The target is a DUF4303 domain-containing protein from Photobacterium kishitanii, possibly a single domain of it.

Target sequence: MKENIPDFLIEMSKQMREQEQICIKDPIWQVRYRKNVVTEEGYNQSHWIIIEIEDGSTLYDSEHDLNFNPLLSYLFDNSPDWVIEWAKNNKYTDIKQEDGEITVDCFETFSDTFNDKFVPDHEKLPDCVTKVYMQKIETVVKSCFTKNDAEAFIARKQHDYPELYIYVDNMTFCHQMIKLREWIVSLTKENDNC

Starting antibody Fv, heavy and light chains: VH: QVQLQQSGPELVRPGVSVKISCKGSGYTFTDYHIHWVKQSHAESLEWIGVIDSEDGEPNYNQKFKDKATMTVDISSSTAYLELARLTSEDSAIYYCARDMFLSSFGRYWGQGTLVTVSS VL: DIVMTQTPKFLLVSAGDKVTITCKASQSVPLELTWYQQKPGQSPKLLIYYGKNRLAGVPDRFTGSGYGTDFTFTISTVQAEDLAVYFCQQNFDGPPTFGGGTKVEIK

Computed backbone of the complex, before any changes:
């Protein structure tokens, strides 16, 4: 009976009609977040990082970093034997070690060579660092009939989660949801054949 | 060099509270969270929660939310675990542990604090 | 909460034997799996992080493998000093949870 339809359903009907999508039929508005989770090579990896073991600092992030200079500086200080051996294997001769301390004629030239030739997967890294593969996992926190309801959830709950965002999915194969959506939308459509 | 030094053993009666300390040294205390773990038996470890050492915000395992209170004192680089209304089921070894990289923990542990609740 | 089922509960072995311990998660935890050793009267000691990575100073005889739900910890050639309880632990979702432990004794 249309005479006793609650005001919130009328407003919801208006919002659902206004929020129709060109490319996504029967839209559902999801609140999601992403987090980085450690994985293995070949298991949905999105990127990799190199971390130092003692304090856990990221020395290289394949997603955000342009070069290996922080890693190289760390290795100079914490694994000089490894750096010297790497230099020898890559035929770099203007570097030497004395009393556990590395001297190089031009750090910029050495760092350019390192950035050009260093391939983490082709090297046995020293024990002070490790390479870790990362995947991004999306989690659906809420699903809403309207964008406004999803936005209200984010405004209220953002502090409890990593960065929340809205993703538009569809109700494909969810026949009861599709029928319910159609009924709600019909509450405010003019020229319906009912 | 990283060390977590816990307070000594506690022998208490049922119904009272106990407060265990965990002093961090050899690192910047506010850079890492402190976790608390209960060991009731040699083969029974349970995570109690984690506390942010900088702002004091705790996150509890729901199982311990009404039993445990975690706090920090930045000026002394010390974390505290308070256990309320003790029963014999609270008799255990309680460990503190420091955060690791990537939100993990368990590289650095305190020596443990034995709490014995005598009936 | 994710339940970690660890088997076996107990192993009696001779020095030089291979020890194999398995840990099964009730749901996938990709590589968010840690292995600990706890010797009598001591705090847990982390041996393996992220399923397979040895912490610096951990002997090569300790290895970890697996992904998702099924993880394996191996001592290739057990030594007398390896007498301990061994635990797995997940840190993927919900409260971190531990396996029930495996006591390894040496003849």
């Amino acid at each position: 009976m249309k005479e006793n339809i609650p005001d919130f359903l009328i407003e919801m009907s208006k919002q659902m009609r206004e929020q129709e999508q060109i490319c996504i039929k029967d839209p559902i508005w999801q609140v999601r977040y992403r987090k980085n989770v450690v994985t293995e090579e070949g298991y949905n990896q999105s990127h990799w990082i190199i971390i130092e073991i003692e304090d856990g600092s990221t020395l290289y992030d394949s997603e955000h970093d342009l070069n290996f200079n922080p890693l190289l500086s760390y290795l100079f200080d914490n694994s000089p034997d490894w750096v010297i051996e790497w230099a020898k294997n890559n035929k770099y001769t203007d570097i030497k070690q004395e009393d556990g301390e590395i001297t190089v004629d031009c750090f910029e030239t050495f760092s350019d060579t390192f950035n050009d030739k260093f391939v983490p997967d082709h090297e046995k890294l020293p024990d002070c660092v490790t390479k870790v593969y990362m995947q991004k996992i999306e989690t659906v926190v809420k699903s809403c009939f309207t964008k406004n309801d999803a936005e209200a959830f984010i405004a209220r709950k953002q502090h409890d989660y990593p960065e929340l965002y809205i993703y538009v999915d569809n109700m494909t194969f969810c026949h009861q949801m599709i029928k319910l959506r159609e009924w709600i939308v019909s509450l405010t459509k003019e020229n319906d054949n009912c | 060099q990283v060390q977590l030094q816990q307070s000594g053993p506690e022998l208490v009666r049922p119904g009272v509270s106990v407060k265990i300390s965990c002093k961090g040294s050899g690192y910047t205390f506010t850079d890492y969270h402190i976790h608390w773990v209960k060991q009731s038996h040699a083969e029974s470890l349970e995570w109690i929660g984690v506390i942010d050492s900088e702002d004091g915000e705790p996150n509890y395992n729901q199982k311990f939310k009404d039993k445990a209170t975690m706090t920090v004192d930045i000026s002394s680089s010390t974390a505290y675990l308070e256990l309320a209304r003790l029963t014999s089921e609270d008799s255990a070894i309680y460990y503190c542990a420091r955060d690791m990289f990537l939100s993990s923990f368990g590289r650095y542990w305190g020596q443990g604090t034995l709490v014995t609740v005598s009936s | 909460d994710i339940v970690m089922t660890q088997t076996p509960k107990f192993l009696l072995v001779s020095a030089g034997d291979k020890v194999t311990i398995t840990c099964k998660a009730s749901q996938s935890v990709p590589l968010e799996l840690t292995w600990y050793q706890q010797k009598p009267g001591q705090s847990p000691k982390l041996l393996i992080y992220y399923g397979k990575n040895r912490l610096a100073g951990v002997p090569d005889r300790f290895t970890g493998s697996g992904y998702g739900t099924d993880f394996t910890f191996t001592i290739s050639t057990v030594q007398a000093e390896d007498l301990a309880v061994y635990f797995c632990q997940q840190n993927f979702d919900g409260p971190p949870t531990f396996g029930g432990g495996t006591k390894v004794e040496i003849k």

The site spans strands bearing target Lys35, Val37, Val38, Ile49, Ile51, Val132, Met134 and Ile137, and loops that include Thr39, Glu40 and Ile53 to Gly56. Numbering is sequential along each chain. All structures and outcomes here are predictions from a structural model and have not been verified by experiment. Each mutant is built on and compared with the reference, the best design up to that point.

The light Pro30Glu + light Leu31Tyr mutant is predicted to lose much of its affinity. In the starting design, these CDR-L1 residues lie against target Val37 to Glu40, and light Leu31 makes a backbone hydrogen bond with target Val38. The mutant cannot be placed reliably. A charge beside target Val37 or a bulkier ring at light 31 may disturb this fit.

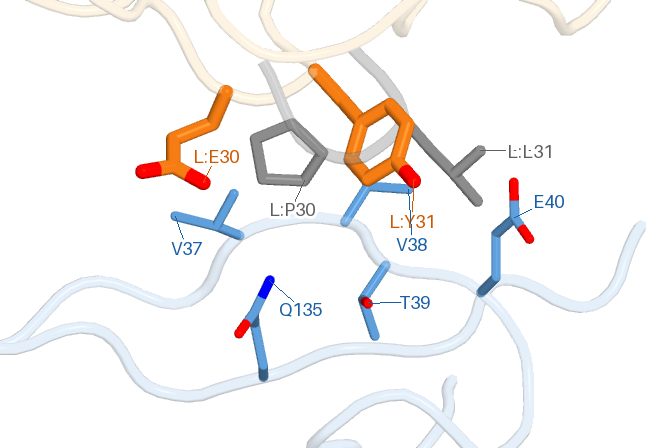
Light Pro30Glu + light Leu31Tyr beside target Val37 to Glu40, with old side chains gray, new ones orange and target residues blue. Throughout, dashed lines are the polar contacts of just the one model drawn; only those that persist from model to model count as bonds in the text.

Predicted binding after heavy Tyr32His + heavy Met100Trp + light Asn53His is better than that of the reference, and this mutant replaces it. In CDR-H3, heavy Met100 has no lasting contact, whereas tryptophan covers target Ile53 and Asp55 and hydrogen-bonds to the backbone of Ile53 and Glu54. Heavy His32 sits more firmly against target Asp55, while light His53 remains peripheral. The indole, with its broad face and NH donor, plausibly suits this loop, though its contribution is not isolated.

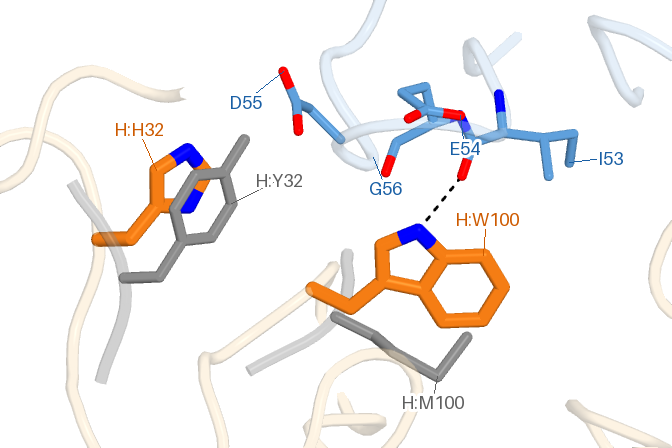
Heavy Met100Trp + heavy Tyr32His beside target Ile53 to Gly56.

Against the target, heavy Trp100His + light Tyr49Val + light Ala56Phe performs far worse than the reference in the model, and no dependable complex emerges. Histidine offers less surface than the tryptophan lying on the target's Ile53 loop. Valine removes the framework ring that touches target Thr130, and phenylalanine adds bulk near target Asp127. Any of these could contribute.

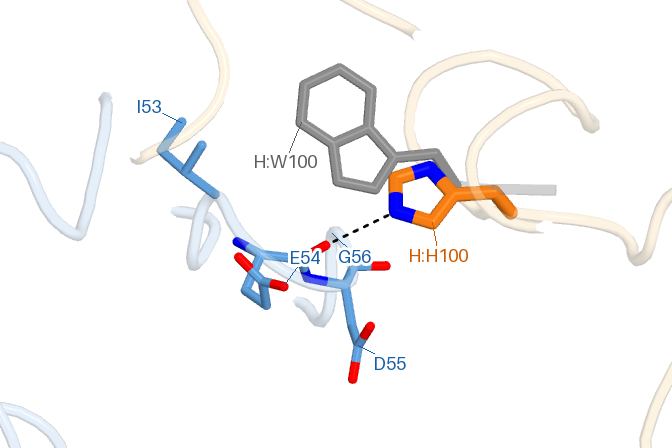
Heavy Trp100His beside target Ile53 to Gly56.

Swapping in heavy Arg98Pro + heavy Tyr108Phe + light Leu31Ile is expected to leave a much weaker binder, whose position is unresolved. Proline cannot keep the heavy Arg98 salt bridge to target Asp55 and may distort CDR-H3. Phenylalanine lacks the hydroxyl of heavy Tyr108, a residue that hydrogen-bonds to the target Glu54 backbone. Isoleucine alters the shape presented to target Val38 to Glu40.

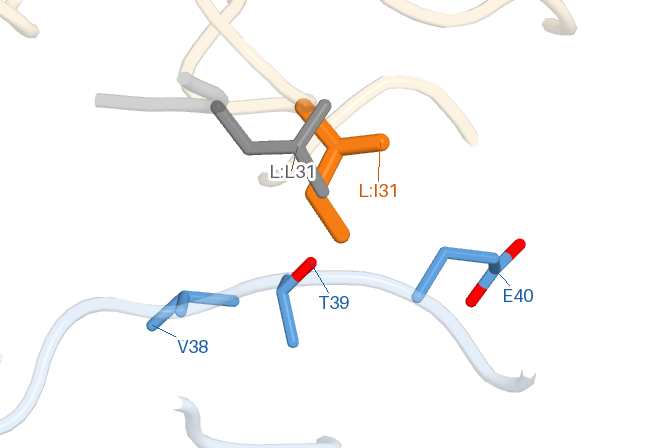
Light Leu31Ile beside target Val38, Thr39 and Glu40.

Per the model, light Tyr49Arg + light Tyr50Leu + light Ala56Asp probably impairs recognition severely. In the reference, light Tyr49 rests on target Thr130, and light Tyr50 in CDR-L2 covers target Val38 and Val132. The mutant has no reliable placement. Losing both rings may strip cover from this largely nonpolar surface, and the new aspartate could be repelled by target Asp127.

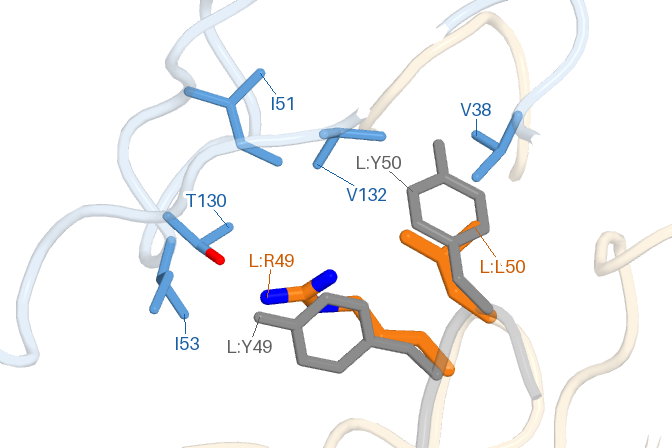
Light Tyr50Leu + light Tyr49Arg near target Val38, Ile53, Thr130 and Val132.

The heavy Tyr108Glu + light Glu32Asp + light Asp93Tyr mutant is predicted to lose affinity. Heavy 108 gives up its hydrogen bond to the target Glu54 backbone, although heavy Arg107 gains one. Light Asp32, apparently too short, loses the glutamate's contact with target Val37 and its hydrogen bond to the Val38 backbone. Light 93 stays disengaged. An added carboxylate near the acidic target loop may also be unfavorable.

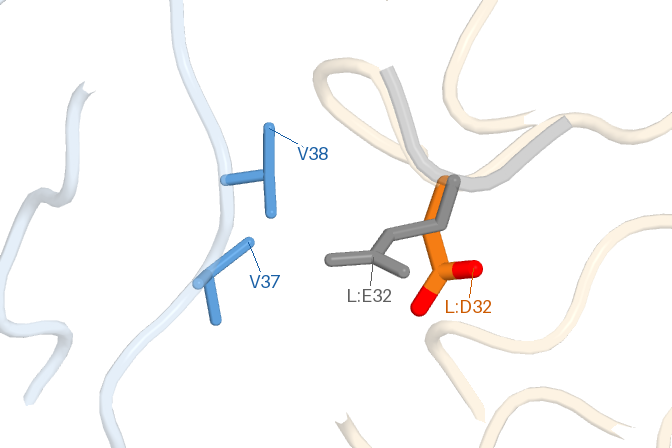
Light Glu32Asp beside target Val37 and Val38.

Modelled binding after light Glu32Met + light Lys52Tyr is better than that of the reference, so both mutations are carried forward. Methionine trades the glutamate's hydrogen bond for nonpolar contact with target Val37 and Val38. Light Tyr52 gives up the salt bridge to target Glu40 and only grazes the surface. Heavy Phe101 meanwhile leaves target Gly56 and gains Val38, Ile49 and Val132. Better hydrophobic packing seems to outweigh the lost polar bonds.

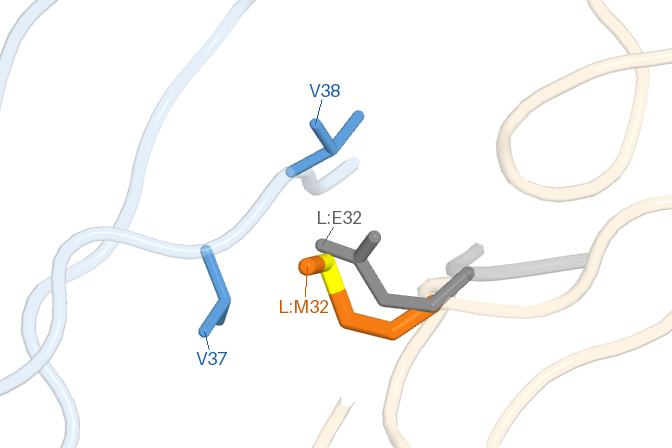
Light Glu32Met beside target Val37 and Val38.

Against the target, heavy Phe101Ile + heavy Leu102Val + light Asp93Glu is predicted to perform on par with the reference, which is retained. Heavy Ile101 touches target Gly56 instead of Val38, Ile49, Ile51 and Val132, and heavy Val102 no longer reaches target Met134. Light 93 remains marginal. Light Tyr50 gains contact with target Val132, but the contacts do not fully explain why these losses cost so little.

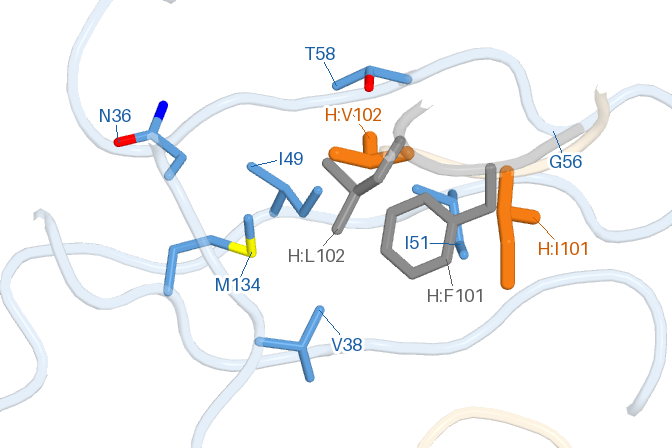
Heavy Phe101Ile + heavy Leu102Val near target Val38, Ile49, Ile51, Gly56 and Met134.

Swapping in heavy Phe101Ile + light Leu31Asn + light Asp93Gln leaves a much weaker predicted binder with no trustworthy placement. Heavy Ile101 is tolerated in the preceding mutant, and light 93 only brushes target Tyr33 and Lys35. Suspicion therefore falls on light Asn31, a polar replacement for the leucine lying along target Val38 to Glu40, although no mutant tests it alone.

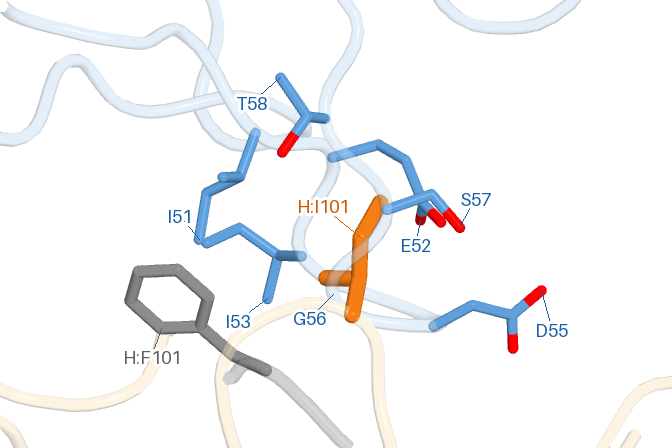
Heavy Phe101Ile, laid onto the reference pose, near target Ile51, Ile53, Asp55 and Gly56.

Per the model, heavy Trp100Ala + heavy Phe101Lys probably impairs recognition. Alanine loses the tryptophan's hydrogen bonds and only skims target Asp55. Lysine abandons the hydrophobic patch for target Gly56 and a backbone hydrogen bond with Asp55. Heavy His32, Leu102 and Tyr108 also lose contacts. New contacts from heavy Leu102 and light Tyr49 and Tyr50 apparently cannot offset the removal of both aromatic side chains.

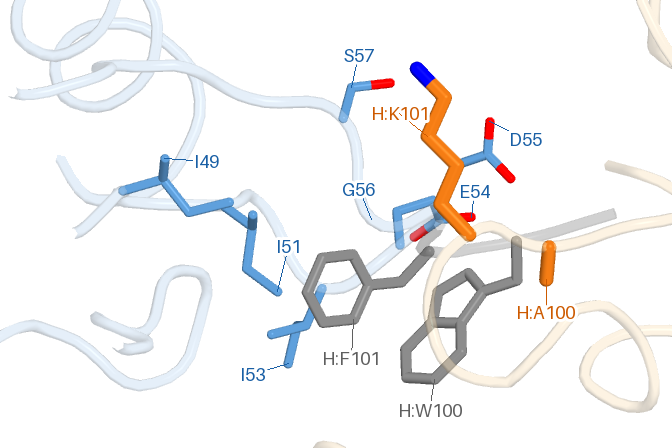
Heavy Phe101Lys + heavy Trp100Ala near target Ile49, Ile51 and Ile53 to Gly56.

The heavy Tyr108Met + light Phe92Leu mutant is expected to keep about the affinity of the reference, which stays in place. Methionine still touches target Glu54, but both it and heavy Trp100 lose their hydrogen bonds to that residue. In CDR-L3, light Leu92 keeps the backbone hydrogen bond to target Lys35 and contact with Val37, but misses Ile137. A salt bridge from light Asp93 to target Lys35 and a backbone hydrogen bond from light Leu31 to target Val38 may compensate.

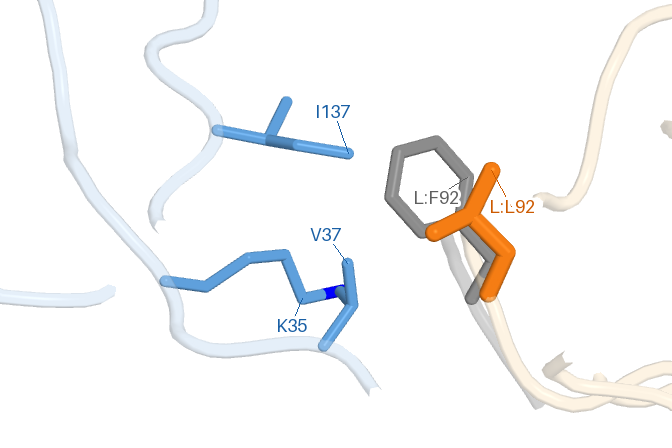
Light Phe92Leu beside target Lys35, Val37 and Ile137.

Computed binding after heavy Asn59Lys + heavy Trp100Asn + light Phe92Met is far worse than that of the reference, and the binder finds no convincing position. Heavy Asn59 has no lasting contact to lose, and light 92 has already accepted a nonaromatic side chain. The likeliest cause is heavy Asn100, which can donate hydrogen bonds but cannot cover target Ile53, Asp55 and Gly56 as tryptophan does.

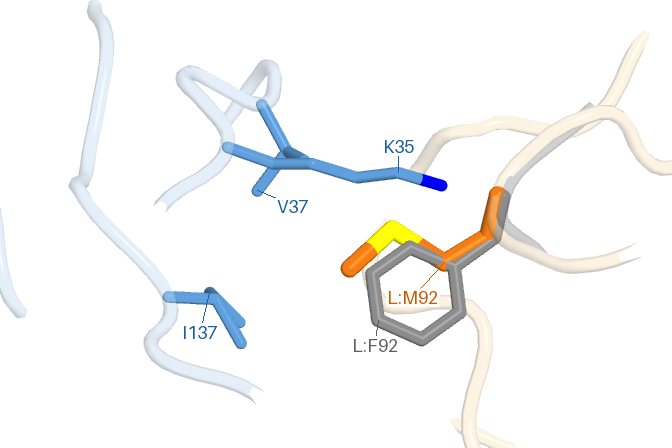
Light Phe92Met, laid onto the reference pose, beside target Lys35, Val37 and Ile137.

Against the target, heavy Trp100Leu + heavy Arg107Ala is predicted to perform far worse than the reference, with no reliable complex. Both original residues hydrogen-bond to the target Ile53 backbone, and neither new side chain has a donor. Alanine also removes a positive charge near the acidic loop. Hydrophobic bulk at heavy 100 appears insufficient, at least without the arginine.

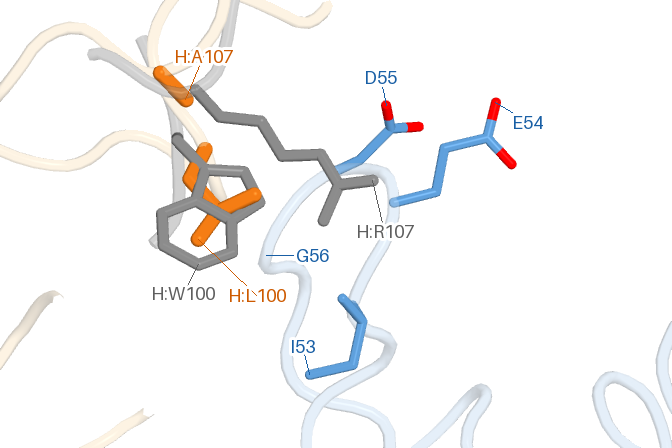
Heavy Trp100Leu + heavy Arg107Ala, laid onto the reference pose, beside target Ile53 to Gly56.

Swapping in heavy His33Asn + heavy Phe105Leu + light Asp93Glu leaves a stronger predicted binder, which becomes the reference. Neither heavy position engages the target consistently before or after, and light Glu93, like the aspartate, only brushes target Tyr33 and Lys35. The contacts do not explain the gain, which may come indirectly through loop shape.

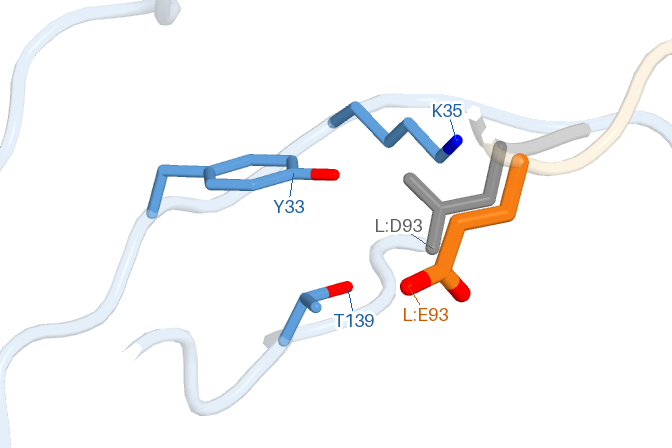
Light Asp93Glu near target Tyr33 and Lys35.

This last mutant is the best overall, with predicted binding far better than the start and a moderately confident interface. It carries heavy Tyr32His + His33Asn + Met100Trp + Phe105Leu and light Glu32Met + Lys52Tyr + Asn53His + Asp93Glu.

Final sequence: VH: QVQLQQSGPELVRPGVSVKISCKGSGYTFTDHNIHWVKQSHAESLEWIGVIDSEDGEPNYNQKFKDKATMTVDISSSTAYLELARLTSEDSAIYYCARDWFLSSLGRYWGQGTLVTVSS VL: DIVMTQTPKFLLVSAGDKVTITCKASQSVPLMLTWYQQKPGQSPKLLIYYGYHRLAGVPDRFTGSGYGTDFTFTISTVQAEDLAVYFCQQNFEGPPTFGGGTKVEIK

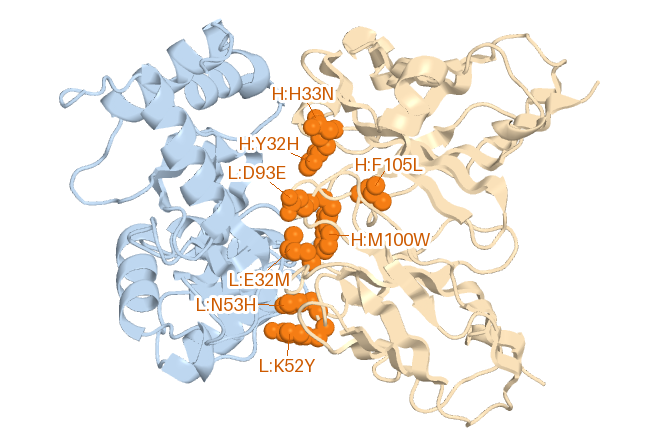
The final complex, with the target pale blue, the binder pale orange and side chains that differ from the start as orange spheres.

Although every mutation is tested in combination, the predictions favor a binder that grips two regions. At the target's Ile53 to Gly56 loop, they favor a large aromatic donor, heavy Trp100, supported by heavy His32, the heavy Arg98 salt bridge to target Asp55, and hydrogen bonds to the target backbone from heavy Arg107 and Tyr108. Around target Val37 and Val38, they favor nonpolar cover from light Leu31, Met32, Tyr50 and Phe92, with heavy Phe101 extending it to target Ile49, Ile51 and Val132.

Heavy 101, 102 and 108 and light 92 appear to accept some other hydrophobic side chains, and the salt bridge to target Glu40 seems dispensable. The predictions argue against replacing light Leu31 or heavy Trp100, removing the light Tyr49 and Tyr50 rings or the heavy arginines, placing a short acidic residue at light 32, and adding negative charge beside target Glu54 and Asp55.